User: What surface does the binder cover? The target is a TonB-dependent receptor plug domain-containing protein from Bacteroidota.

Target: MRTPVIITVCLLMALPAFSQTRVVKGKITAFNRYPVQNVEVASKKTKSAVMTDSLGPFELVCSEKDVIVIKTKGFDPFDKRVTPTDDYVSANLIFKDSKNNREIVTGLGYIKPDQLSYALAHLADENNDFCNYSDIFTLLRTNFPELQQTGGTGGAAQGVYVRGQKSMSSNANNEAVYEVDGMIVKDISFVIPCNIASIKIMKSGGTTVYGTQAVNGVIIIKTKGH

Starting binder: MSEEERKREELDEELFDEVMYEMKSLGQFLFQLEQDPYDDDDLEDLLEEWEKIEKLFKKYEGKLSPEYRERLKRYMEKLYERIERFIEKYGQ

Co-folded model of the target and the binder:
């Protein structure tokens, strides 16, 4: 009588010492534009899962530190780590374009047929997961193998270069020209990956706007909302 | 291309894509761990996901054509090396 009740209470108090849970909100899109519905969003730590609908947003029970997982036929897998300061996740799924996958994603209602047709014709460069990167240089290194990056530690400028565009001059600045939302800039370290809609690499200077520096290639960045 | 060759290629691609899908998922998880503070539970989860990939590869190994099997092995070796480097840094 005496000890069983006390032991039970102590065991219950010890068991709730698992990590605290909280709600993380978010949305799932394709091509930075279309809500993806009827997909499962799950937490690795809590094992909670929800399904998205045509309204867009989701709410998921997560641990303070957790990983949100989205595995959906026709799209690449999406994993996003969340920490106590992250209360919102914007997931843009990469569509794996093939005839079979076009039929799967529209037939299962993940995206509407007319939306997919428009996106493939006009939004191909927004088929990316840039929001999963913490910095622009890691994003460029991972997603654009035609670029080379050199460390600027020790006083040398950080350089991003288009392969095959280097001058043989020892004095030449072979760094590519950067354009962000139509403005030529010298430094892109301020660009937040999650704000990027698309990136385009031009190997040759195309216009007088870019000037002679464009001989080294141009990196064109468009942010969301532009 | 014969009907049987087409079906063989489709099976190879399907099995290859299944293993690669899990490998991409683990690569994304590892990428997240490399960018943010992590703990021992995250390392345990990482190793569990790798074990699942190994089991899935073993399941499909004998069903894959040699070309697809060898391609998967190369990708798995690259991912394993990346995991080893990450764990080595964590152990310091």
């Amino acid at each position: 009588m005496r000890t069983p009740v006390i032991i039970t209470v102590c065991l219950l108090m010890a068991l709730p010492a698992f990590s605290q849970t909280r709600v993380v909100k978010g949305k799932i899109t394709a091509f930075n534009r279309y809500p993806v519905q009827n997909v499962e969003v799950a937490s690795k730590k809590t094992k909670s899962a929800v399904m998205t609908d045509s309204l867009g947003p989701f709410e998921l029970v997560c641990s303070e530190k957790d990983v949100i997982v989205i595995k959906t036929k026709g799209f690449d897998p999406f994993d996003k780590r969340v920490t106590p300061t992250d209360d919102y996740v914007s997931a843009n799924l990469i569509f794996k374009d093939s005839k079979n996958n076009r039929e799967i994603v529209t037939g299962l209602g993940y995206i509407k047929p007319d939306q997919l047709s428009y996106a493939l014709a006009h939004l191909a460069d927004e088929n990316n997961d840039f929001c999963n990167y913490s910095d622009i240089f890691t994003l460029l290194r991972t997603n654009f193998p035609e670029l080379q990056q050199t460390g600027g530690t020790g006083g040398a400028a950080q350089g991003v270069y288009v392969r095959g565009q280097k001058s043989m001059s020892s004095n030449a600045n072979n760094e590519a020209v950067y354009e962000v939302d139509g403005m030529i800039v010298k430094d892109i370290s301020f660009v937040i990956p999650c704000n990027i809609a698309s990136i385009k690499i031009m190997k040759s200077g195309g216009t007088t706007v870019y000037g002679t520096q464009a001989v080294n290639g141009v990196i064109i960045i468009k942010t969301k909302g532009h | 291309m014969s009907e049987e060759e087409r079906k063989r290629e489709e099976l190879d691609e399907e099995l290859f894509d299944e293993v690669m899908y899990e490998m991409k998922s683990l690569g994304q998880f590892l990428f997240q761990l490399e960018q943010d503070p992590y703990d021992d539970d995250d390392l345990e989860d990482l190793l569990e996901e790798w074990e699942k990939i190994e089991k899935l590869f073993k399941k499909y190994e004998g069903k894959l054509s040699p070309e697809y099997r060898e391609r998967l092995k190369r990708y798995m070796e690259k991912l394993y090396e990346r995991i080893e480097r990450f764990i080595e840094k964590y152990g310091q």

Model: It covers a lysine-rich patch of strands and loops, plus a short helical stretch, mainly using its first two helices. The structures and all effects on binding are model predictions, untested at the bench.

User: What does Tyr21Ala do in the binder's first helix?

Model: It gives a predicted loss. Tyr21 rests against target Lys71 and Pro77 and hydrogen-bonds to the Thr72 backbone. Alanine probably leaves that surface uncovered, though the mutant cannot be placed reliably.

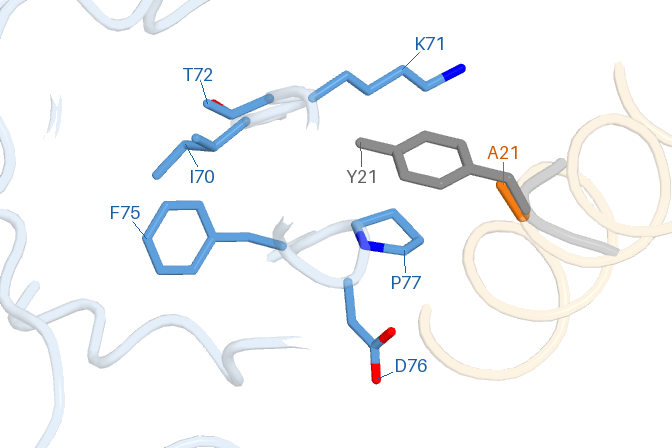
Tyr21Ala near target Lys71, Thr72 and Pro77, with the old side chain gray, the new one orange and target residues blue. Each close-up shows one of several predicted models, with close polar atoms joined by dashes; the discussion ignores those that don't recur across predictions.

User: And Asp17Trp with Asp36Gln?

Model: The pair scores below the template. Asp17 in the first helix only grazes target Lys96, and Asp36 in the following loop grazes target Arg81. Losing negative charge there may matter, but the mutant's pose is uncertain and neither substitution is isolated.

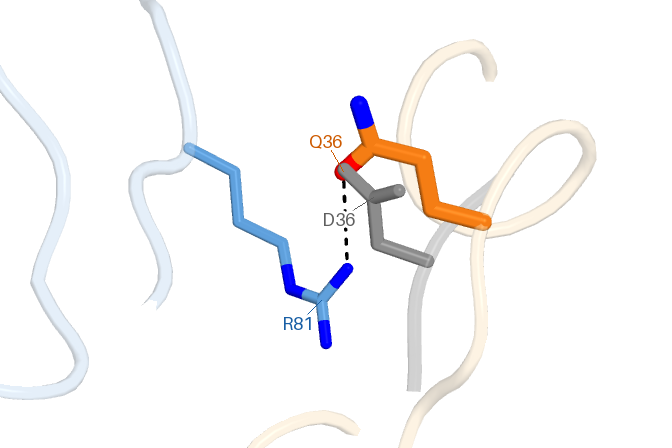
Asp36Gln beside target Arg81.

User: What about Phe31Val in the first helix?

Model: It brings a large predicted gain and becomes the template. Valine keeps phenylalanine's contacts with target Tyr133 and Thr138 and adds Thr142. The binder shifts, bringing its Phe29 against target Arg81, while its Gln32 trades a hydrogen bond to the target's Asn132 backbone for one to Asp79. The smaller side chain seemingly lets the helix settle better.

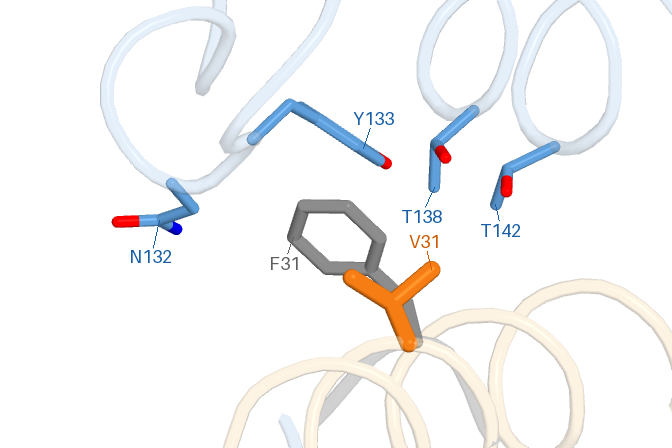
Phe31Val among target Tyr133, Thr138 and Thr142.

User: How does nearby Leu33Ala fare?

Model: It is far inferior by the score. Leucine lies against target Arg81, which alanine hardly reaches. The binder moves and, despite new salt bridges, its Phe29 also leaves that arginine. Arginine's long side chain appears to need nonpolar cover.

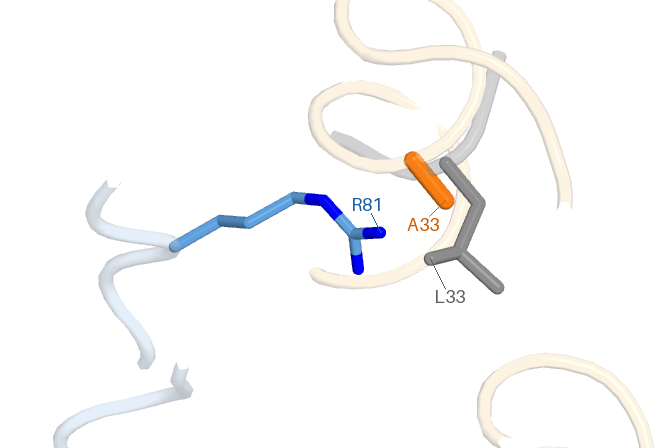
Leu33Ala beside target Arg81.

User: And Asp39Glu, in the loop after that helix?

Model: It underperforms badly in silico. Aspartate forms a salt bridge with target Lys65, whereas glutamate merely brushes Lys45 and Lys65. The pose changes, and binder Val31 loses target Tyr133 and Thr142. With charge unchanged, length is the likely problem.

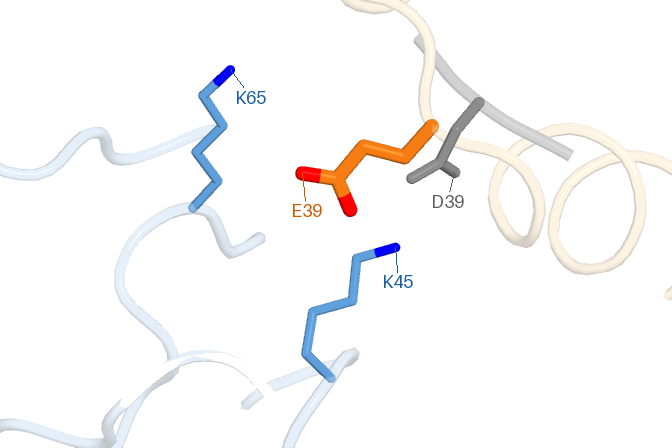
Asp39Glu near target Lys45 and Lys65.

User: What happens with Arg74Leu in the third helix?

Model: The score is essentially level, so the template stays. Neither side chain holds a lasting contact with the target.

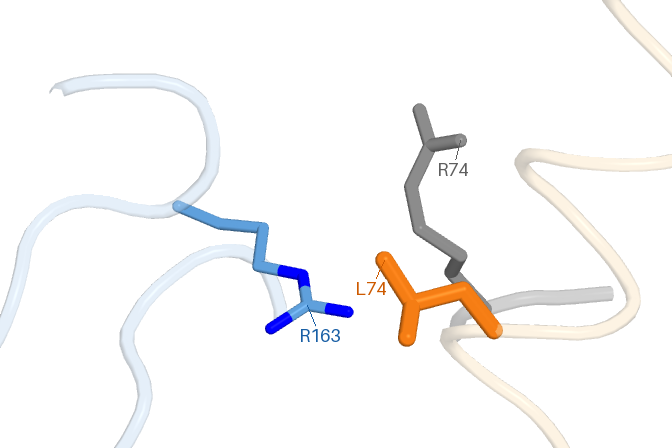
Arg74Leu near target Arg163.

User: How about Gln32Glu in the first helix?

Model: The predicted loss is large. Glutamine lies along target Lys80 and Arg81 and hydrogen-bonds to the Asp79 and Arg81 backbone. Glutamate keeps only the packing against Arg81, and the displaced helix loses contacts with target Asp76 and Pro77. Glutamine's amide can donate hydrogen bonds as well as accept them, which this strand probably requires.

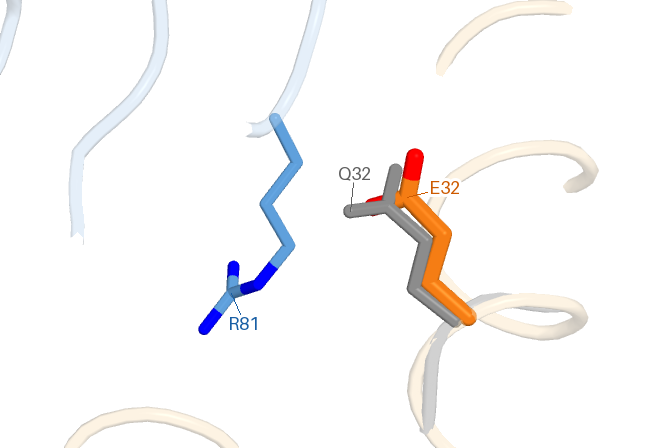
Gln32Glu beside target Arg81.

User: And Asp45Ser with Tyr75Phe?

Model: This mutant scores far below the template. Asp45 in the second helix pairs with target Lys44 and Lys45, and Tyr75 in the third touches target Pro145. Neither replacement holds a contact, and the binder shifts. The missing charge, the missing hydroxyl or both could be responsible.

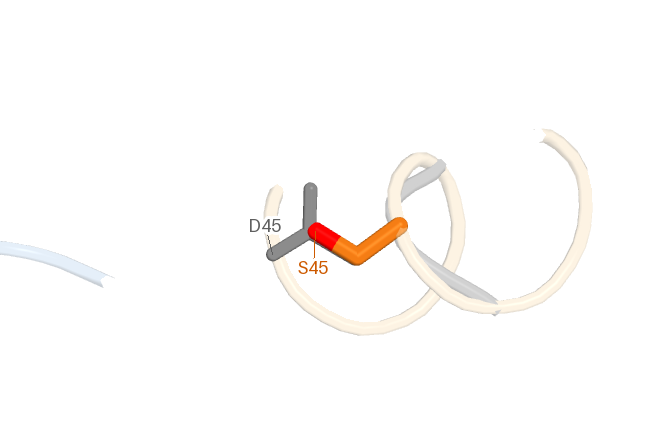
Asp45Ser, with no target residue close enough to draw.

User: What of Asp41Asn with Asp42Lys, in the second helix?

Model: Together they are much inferior by the score, with no dependable pose. Asp41 just reaches target Lys65, while Asp42 forms salt bridges with target Lys65 and Arg81. Removing two acids and adding a positive charge plausibly creates repulsion, though their separate effects are unknown.

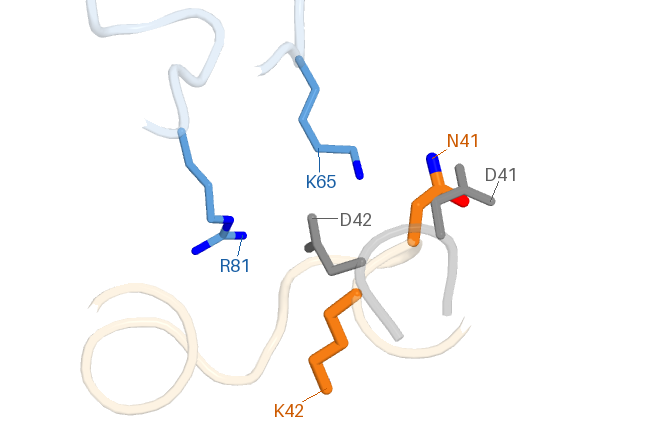
Asp41Asn and Asp42Lys near target Lys65 and Arg81.

User: What does Glu81Arg do in the binder's third helix?

Model: It outperforms the template in silico and is carried forward. Neither residue at binder position 81 steadily touches the target, so contacts do not explain the gain.

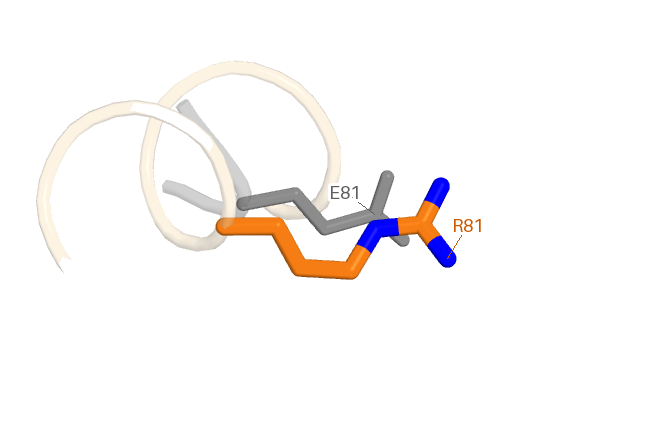
Glu81Arg, with no target residue close enough to draw.

User: And Tyr75Phe with Lys78Asp in that helix?

Model: A large predicted loss follows. Tyr75 leans on target Pro145 and Glu146, and Lys78 hydrogen-bonds to the target backbone at Pro145 and Leu147. All these contacts vanish as the binder moves. Aspartate cannot replace lysine as a donor, but Tyr75Phe may also contribute, and it never appears alone.

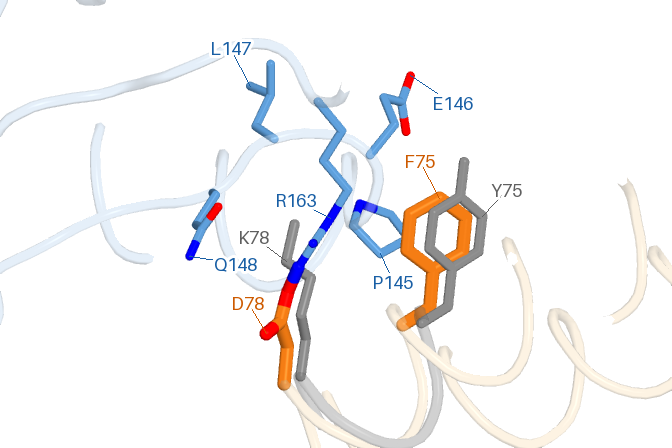
Tyr75Phe and Lys78Asp near target Pro145, Glu146 and Leu147.

User: How does Pro37Tyr with Glu49Gln compare?

Model: It scores well below the template, by a wide margin. Binder loop position 37 keeps its backbone hydrogen bond to target Arg81, but position 49 in the second helix loses its salt bridge with target Lys44. Either that charge or proline's rigidity could account for the drop.

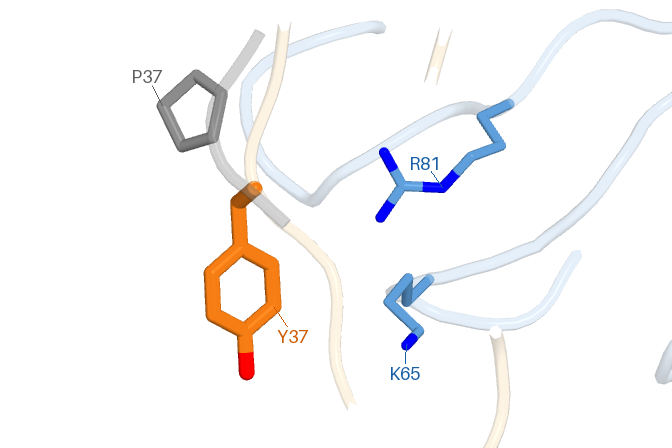
Pro37Tyr near target Lys65 and Arg81.

User: What about Tyr21Phe with Phe29Leu, both in the first helix?

Model: The mutant is superior by the score and becomes the template. Phe21 still covers target Lys71, Asp76 and Pro77, giving up the Thr72 hydrogen bond, which suggests the ring matters more than the hydroxyl. Position 29 exchanges target Arg81 for Val67 and Asp79, and binder Gln28 and Asp45 gain hydrogen bonds to target Asp79 and Lys44, respectively. Neither substitution can be credited alone.

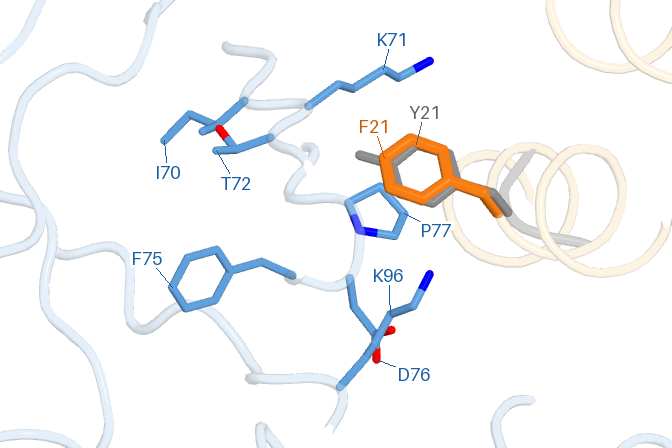
Tyr21Phe near target Lys71, Thr72, Asp76 and Pro77.

User: And Leu33Ala with Arg82Lys?

Model: The pair underperforms in silico. Position 33 loses target Arg81, consistent with the earlier alanine mutant. In the third helix, Arg82 lies against target Arg141, despite their like charges, and hydrogen-bonds to target Thr142. Lysine does neither in the shifted pose, but its own cost is unclear.

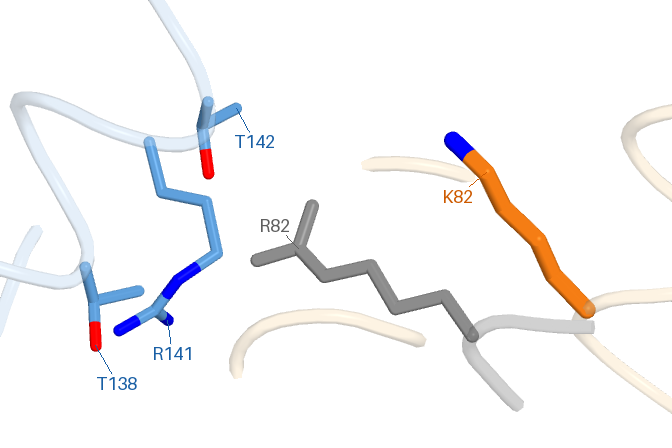
Arg82Lys near target Thr138, Arg141 and Thr142.

User: What does Glu49Asp do in the second helix?

Model: It scores about even with the template, which stays. The shorter acid keeps the salt bridge to target Lys44, loses the one to Lys71 and sits near target Asp79. Retaining the Lys44 pairing may be enough.

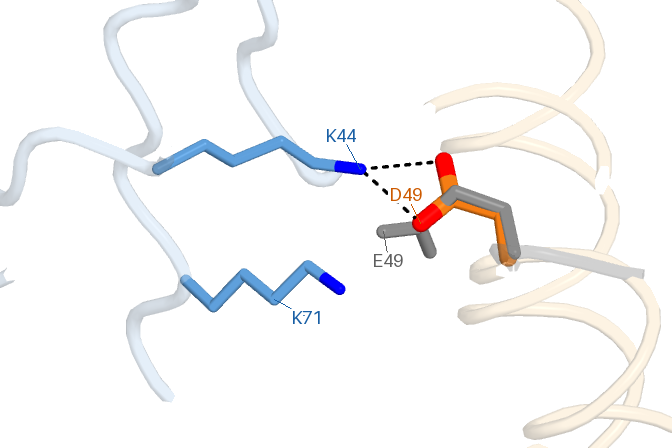
Glu49Asp near target Lys44 and Lys71.

User: And Asp42Glu in the same helix?

Model: No real change is predicted, and it is not adopted. Glutamate keeps the salt bridge with target Arg81 but drops Lys65, and binder Gln35 loses target Ser134. Either acid seems acceptable here.

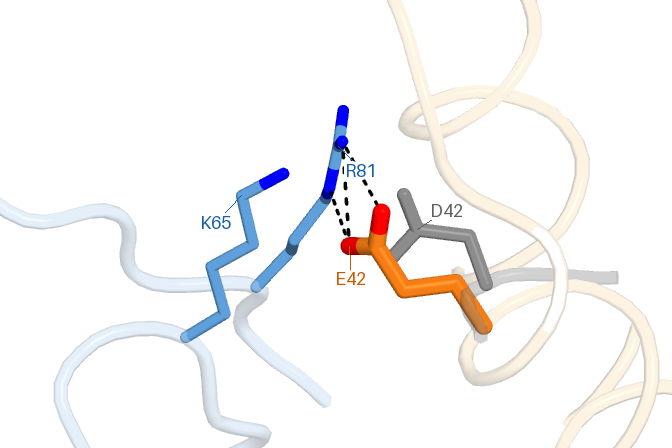
Asp42Glu near target Lys65 and Arg81.

User: What about Asp12Ser, early in the first helix?

Model: It roughly ties with the template, which is kept. Neither residue has a stable target contact, and binder Glu49 losing its salt bridge to target Lys71 carries no evident cost.

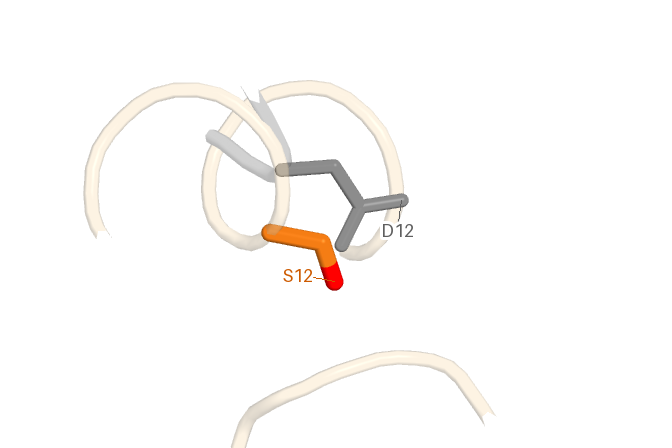
Asp12Ser, with no target residue close enough to draw.

User: Which design is best overall?

Model: The one carrying Tyr21Phe, Phe29Leu, Phe31Val and Glu81Arg. It scores far above the start, and its predicted interface is confident.

Final binder: MSEEERKREELDEELFDEVMFEMKSLGQLLVQLEQDPYDDDDLEDLLEEWEKIEKLFKKYEGKLSPEYRERLKRYMEKLYRRIERFIEKYGQ

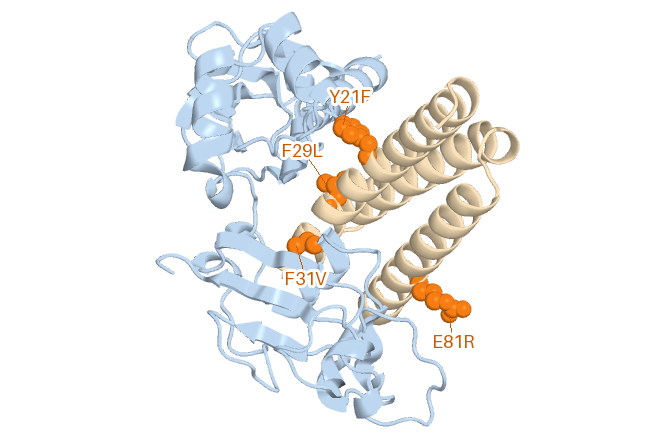
The final complex, with the target pale blue, the binder pale orange and the changed side chains as orange spheres.

User: What does this target want from a binder?

Model: The predictions favor a first helix with well-fitted nonpolar side chains: an aromatic ring at 21 over target Lys71 and Pro77, compact valine at 31 against target Tyr133, Thr138 and Thr142, and leucine at 33 on target Arg81. Leucine also suits 29, at least alongside Phe21. Position 32 favors glutamine, for hydrogen bonds to the target's strand backbone.

They also favor acids at binder positions 39, 42, 45 and 49, facing target Lys44, Lys45, Lys65 and Arg81. Position 39 prefers aspartate, while 42 and 49 accept either acid. Binder Tyr75, Lys78 and Arg82 are worth keeping against the target's Arg141 to Leu147 stretch, although the evidence for them, and for Asp45, comes from paired substitutions.

The changes to avoid are alanine at 21 or 33, a return to bulky phenylalanine at 31, glutamate at 32 or 39, and stripping negative charge from the face that meets the target's lysines.